The surface this nanobody covers combines a hydrophobic patch on the target's strands, an adjoining helical stretch and a loop bearing acidic side chains. The target is a putative restriction endonuclease domain-containing protein from unclassified Alphaproteobacteria. All structures and outcomes here are computed predictions, not experimental measurements.

Target sequence: MNAPLDLKLRKPEFLRWVQEREGRYELKGGIVTVQAGTTRGHAIICARFLSEILGQLDRNAWEACIADLGVEIGETVRYPDVLVESAGRDGRDLSTSEPALLVEVLSPSSVGTDMTEKPAEYAMLPTLKAYIVASQEEPIVWIWSRGQPQGGAVGEMPQQPLEIAGRDGIIEVPDLGLALSLSEIYRSIGTQ

Starting nanobody: QVQLQESGGGLVQAGGSLRLSCAASGNGLSLLIMGWYRQAPGKEREFVAAILSSGLTNYADSVKGRFTISRDNAKNTVYLQMNSLKPEDTAVYYCASGFLTYWGQGTQVTVSS

Numbering is sequential along each chain, not by an antibody scheme. Substitutions are always in the binder and made on the running best, initially the starting design.

## Variant 1: F99→Y

With F99→Y, binding is expected to decrease sharply relative to the starting design. F99 in CDR3 sits among the target's M115, V133, W142 and W144, and with tyrosine there the binder cannot be placed reliably. The added hydroxyl is probably costly to bury in such a nonpolar pocket.

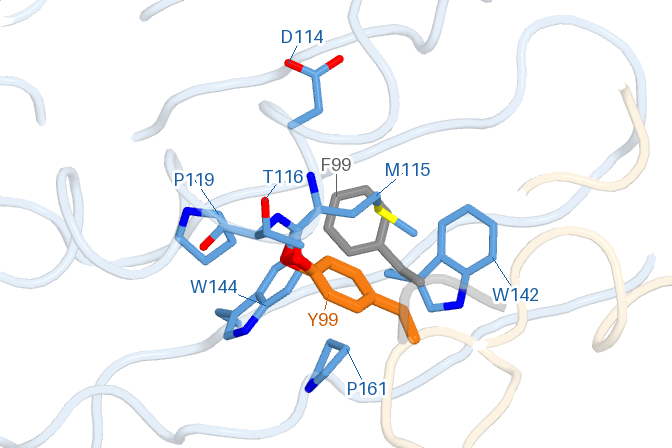
F99→Y, with the old side chain gray, the new one orange and target residues, including M115, W142 and W144, blue. Dashes in these pictures mark polar contacts in a single prediction; the text counts only contacts that most of the models share.

## Variant 2: L32→Y + S53→R

L32→Y + S53→R produces tighter predicted binding and becomes the running best. In CDR1, L32 contacts only the target's E138, whereas Y32 hydrogen-bonds to S135 and E137 and also reaches I140 and W142. In CDR2, S53 only grazes target E137, while R53 forms a salt bridge with E138. Both changes look suited to this acidic edge, but the variant cannot divide the credit.

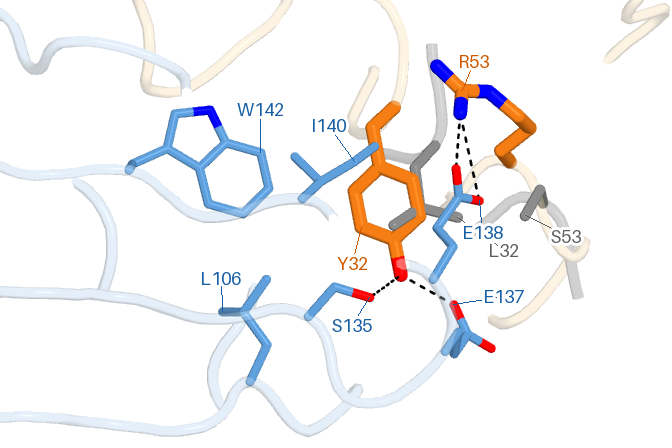
L32→Y + S53→R beside target S135, E137, E138, I140 and W142.

## Variant 3: L52→K

Incorporating L52→K is predicted to reduce affinity greatly. L52 in CDR2 rests against target V111, and the lysine version yields no dependable complex. Despite the glutamates nearby, this position seems to need a nonpolar side chain.

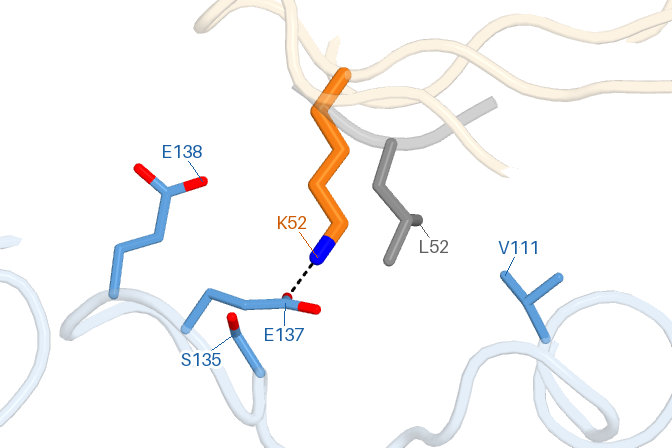
L52→K near target V111, E137 and E138.

## Variant 4: Y32→E + S54→G

For Y32→E + S54→G, the computed verdict is unfavorable. E32 keeps the hydrogen bond to target S135, but loses contact with E138 and I140 and brings a negative charge close to E137. The binder's G54 still bonds to target E137, through its backbone. Repulsion and lost packing are plausible causes, though glycine's flexibility may contribute.

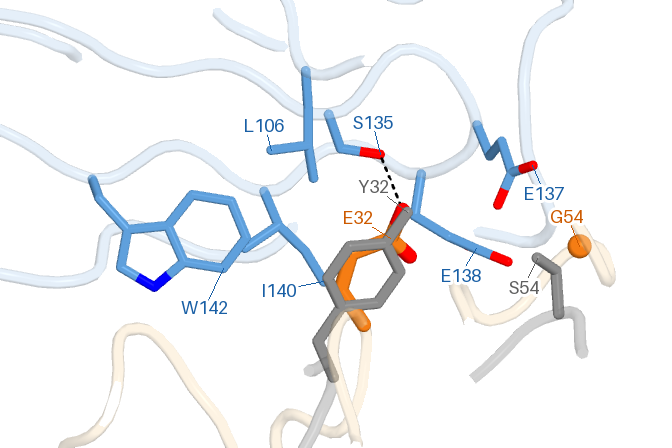
Y32→E + S54→G with target S135, E137, I140 and W142.

## Variant 5: Y32→H + R53→K

Once Y32→H + R53→K is in place, binding is expected to weaken. H32 hydrogen-bonds to target E138 instead of S135 and E137, while still touching I140 and W142. K53 keeps the positive charge but loses the salt bridge to target E138, so even a conservative swap can remove an interaction.

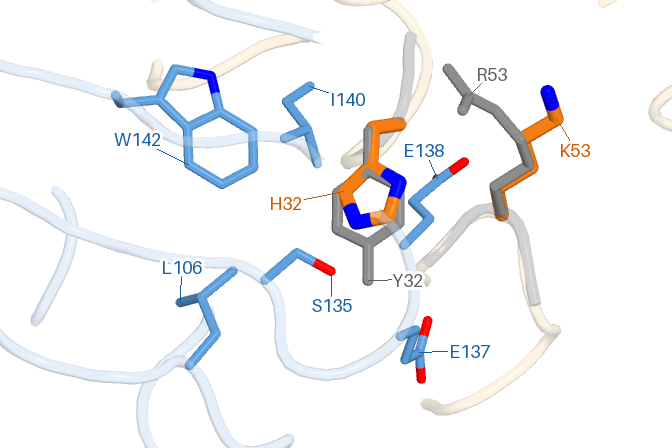
Y32→H + R53→K facing target S135, E137 and E138.

## Variant 6: Y32→L

Y32→L gives looser modelled binding than the running best. Leucine retains only the contact with target E138 and cannot hydrogen-bond to S135 or E137. Because the binder's R53 stays, this reversion isolates the tyrosine and shows that it contributes in its own right.

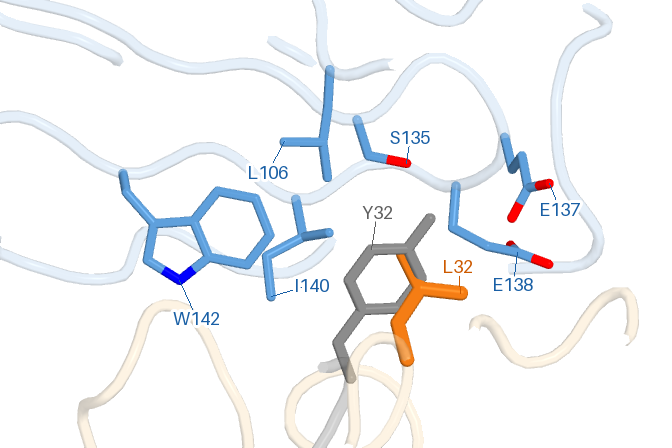
Y32→L next to target S135, E137, E138 and W142.

## Variant 7: L29→Y

Introducing L29→Y is predicted to boost affinity, making this the new running best. With Y32 and R53 present, L29 in CDR1 merely brushes target E163. Y29 lies across the target's E138, P139, I140, A165 and G166. That broader coverage apparently outweighs the loss of Y32's contact with target W142 and of binder T101's hydrogen bond to target Q160.

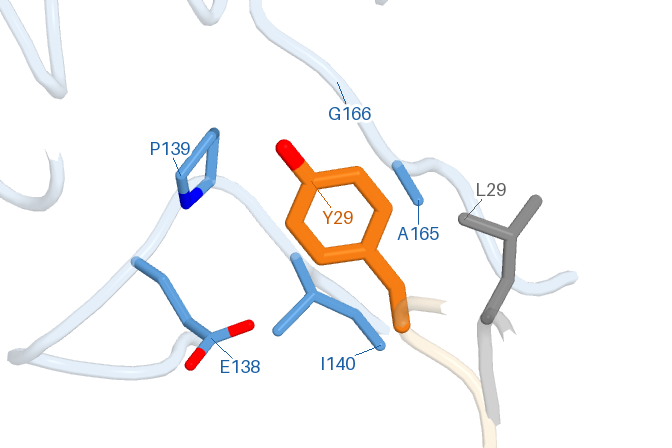
L29→Y by target E138, P139, I140, A165 and G166, with the old binder overlaid on the new pose.

## Variant 8: Y32→L + L56→I

The prediction for Y32→L + L56→I is unfavorable. L32 again gives up the hydrogen bonds to target S135 and E137, while I56 in CDR2 meets target P108 as leucine does. Given the earlier reversion, position 32 is the likelier cause.

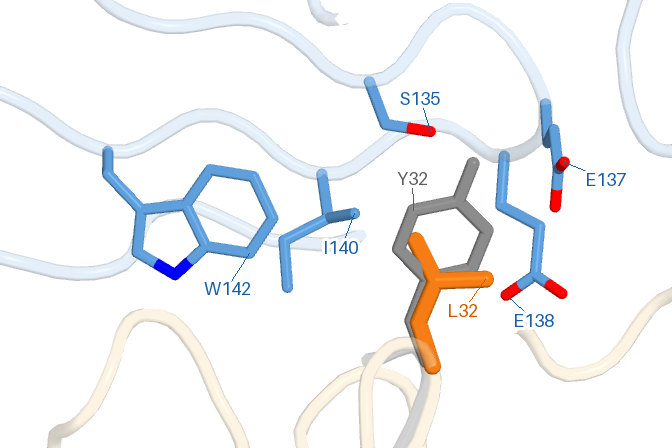
Y32→L amid target S135, E137, E138 and I140.

## Variant 9: T57→D

With T57→D, binding is expected to stay about level. Either residue at this CDR2 position only skims target P108, so the new charge probably has little to act on. The running best keeps T57.

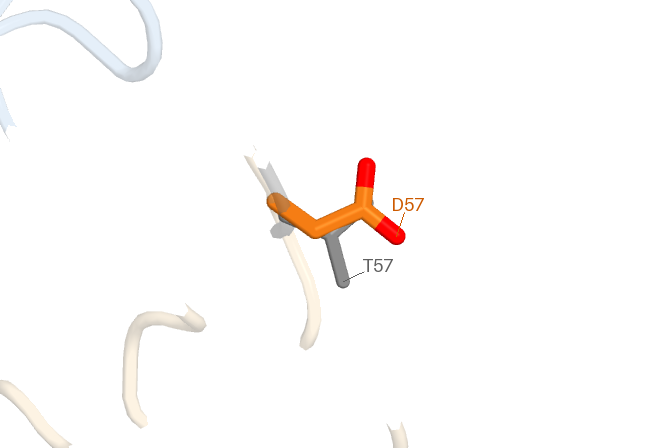
T57→D, with no target residue near enough to draw.

## Variant 10: Y29→N + F99→V

Y29→N + F99→V produces much looser predicted binding. N29 touches only A165 of the target patch that tyrosine covers. V99 stays against target M115, W142 and W144 but no longer reaches V133. Both sites lose packing, and neither can be blamed alone.

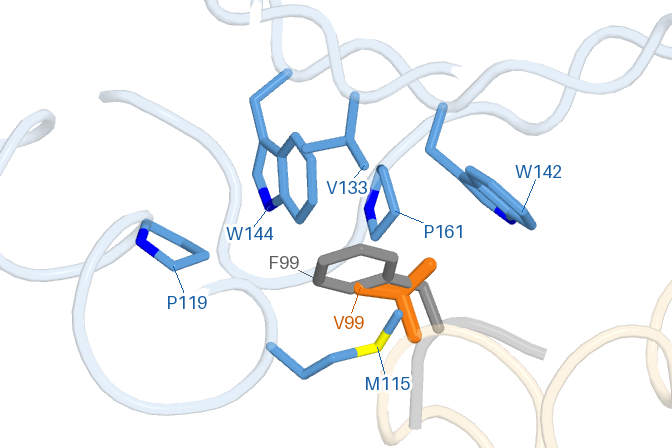
F99→V among target M115, V133, W142 and W144.

## Variant 11: F99→I

Incorporating F99→I reduces the modelled affinity. I99 meets the same target residues as phenylalanine, so its own contacts do not explain the drop. Elsewhere, binder I33 loses target M115 and binder L52 loses target V111. A flat ring may fill the pocket and seat the binder better than a branched chain.

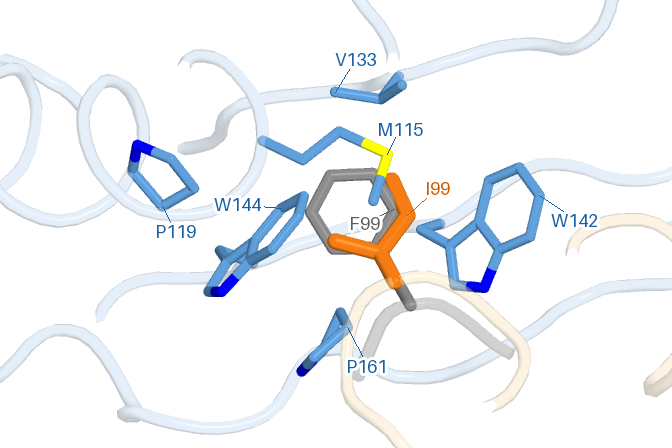
F99→I surrounded by target M115, V133, W142 and W144.

## Variant 12: Y32→V + F99→V

Looking at Y32→V + F99→V, the computed verdict is unfavorable. V32 touches target E137 and E138 without hydrogen bonding, and V99 again falls short of target V133. Valine is probably too small at both sites, although their effects are not separated here.

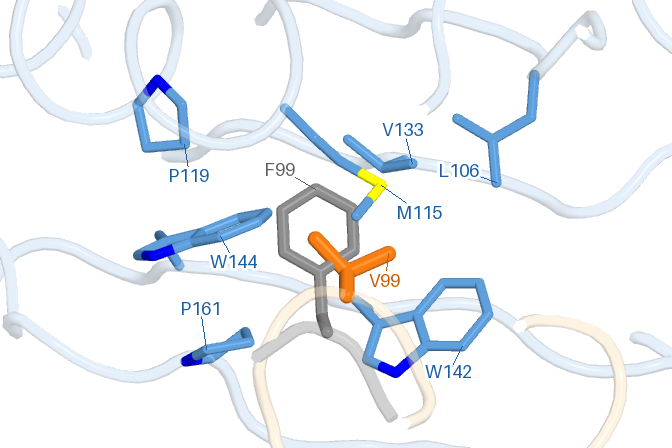
F99→V with target L106, M115, V133, W142 and W144.

## Variant 13: A50→E

After A50→E, binding is expected to fall steeply. A50 in CDR2 sits against target V111, and no trustworthy pose emerges with glutamate. There is likely neither room for the longer side chain nor a partner for its charge.

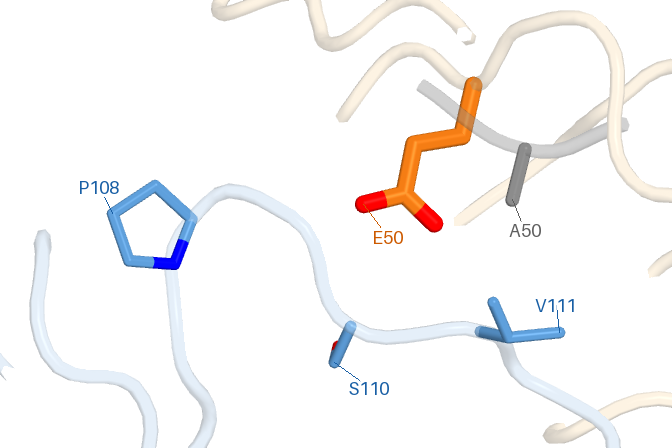
A50→E near target P108, S110 and V111.

## Variant 14: Y29→E + Y32→A

Y29→E + Y32→A gives looser predicted binding. E29 retains only target A165, and A32 only target E138. Removing both rings strips CDR1 of much of its packing, and the added negative charge may be unwelcome beside the acidic loop.

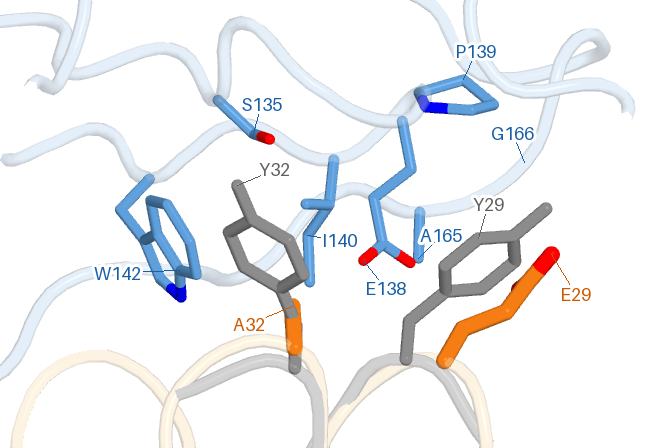
Y29→E + Y32→A opposite target E138, P139, I140 and A165.

## Variant 15: Y32→K

Introducing Y32→K is predicted to cut affinity severely. Lysine might seem a natural partner for target E137 and E138, yet the binder's position becomes uncertain. Opposite charge apparently cannot replace tyrosine's hydrogen bonds and its fit against target I140.

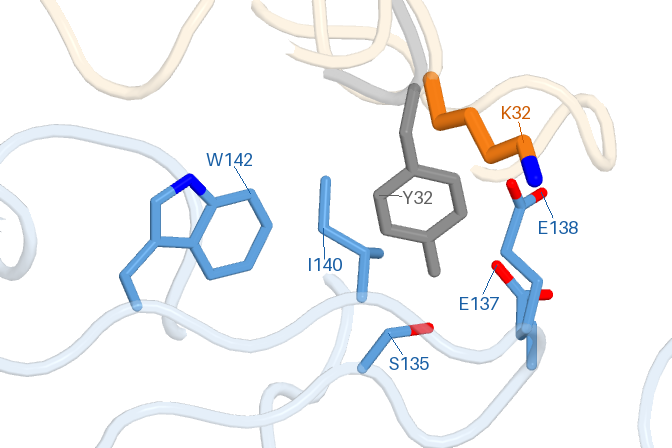
Y32→K, overlaid on the earlier design's pose, by target S135, E137, E138 and I140.

## Variant 16: I33→G + F99→L

For I33→G + F99→L, the prediction is strongly unfavorable. The binder's I33 and F99 both lean on target M115 and W142, and replacing them leaves no reliable complex to inspect. Losing a side chain and a ring together probably hollows out the hydrophobic center.

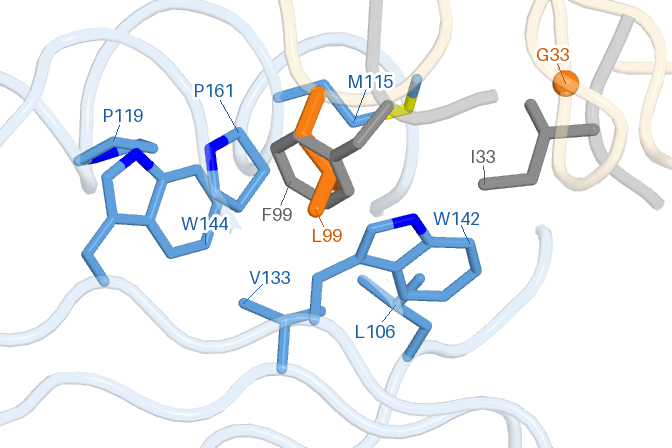
I33→G + F99→L with target M115, V133, W142 and W144.

## Variant 17: Y29→V + Y32→L

With Y29→V + Y32→L, binding is expected to decrease. V29 touches target I140, E163 and A165 but misses E138, P139 and G166. L32 meets target I140 and W142 without tyrosine's hydrogen bonds, and binder S30 loses its bond to target E163. Hydrophobicity alone seems insufficient for this pair of positions.

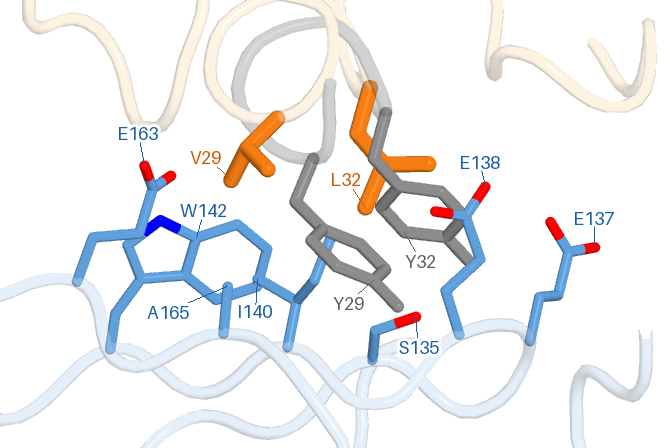
Y29→V + Y32→L alongside target E138, I140, W142, E163 and A165.

## The best design and what the target wants

The best design is variant 7, which carries L29→Y + L32→Y + S53→R and is predicted to bind far better than the start, with a confidently modelled interface.

Final sequence: QVQLQESGGGLVQAGGSLRLSCAASGNGYSLYIMGWYRQAPGKEREFVAAILRSGLTNYADSVKGRFTISRDNAKNTVYLQMNSLKPEDTAVYYCASGFLTYWGQGTQVTVSS

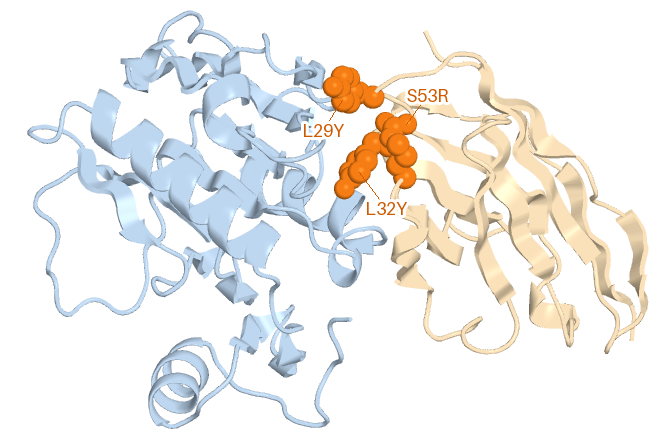
The whole final complex, with the target pale blue, the binder pale orange and side chains that differ from the start as orange spheres.

The predictions favor three aromatic anchors in the binder. F99 fills the target's M115, V133, W142 and W144 pocket, with I33 alongside. Y32 combines packing with hydrogen bonds to target S135 and E137, and Y29 spreads over the patch around target P139 and A165. The binder's R53 adds a salt bridge to target E138, though its separate benefit is not established. Facing target V111, the nonpolar A50 and L52 are preferred over the charged replacements tried.

The predictions argue against a hydroxyl or a smaller aliphatic side chain at binder position 99, against trading either tyrosine for something smaller, and against charge at positions 32, 50 and 52. Even beside the acidic loop, a side chain's shape and hydrogen bonds appear to matter more than complementary charge alone.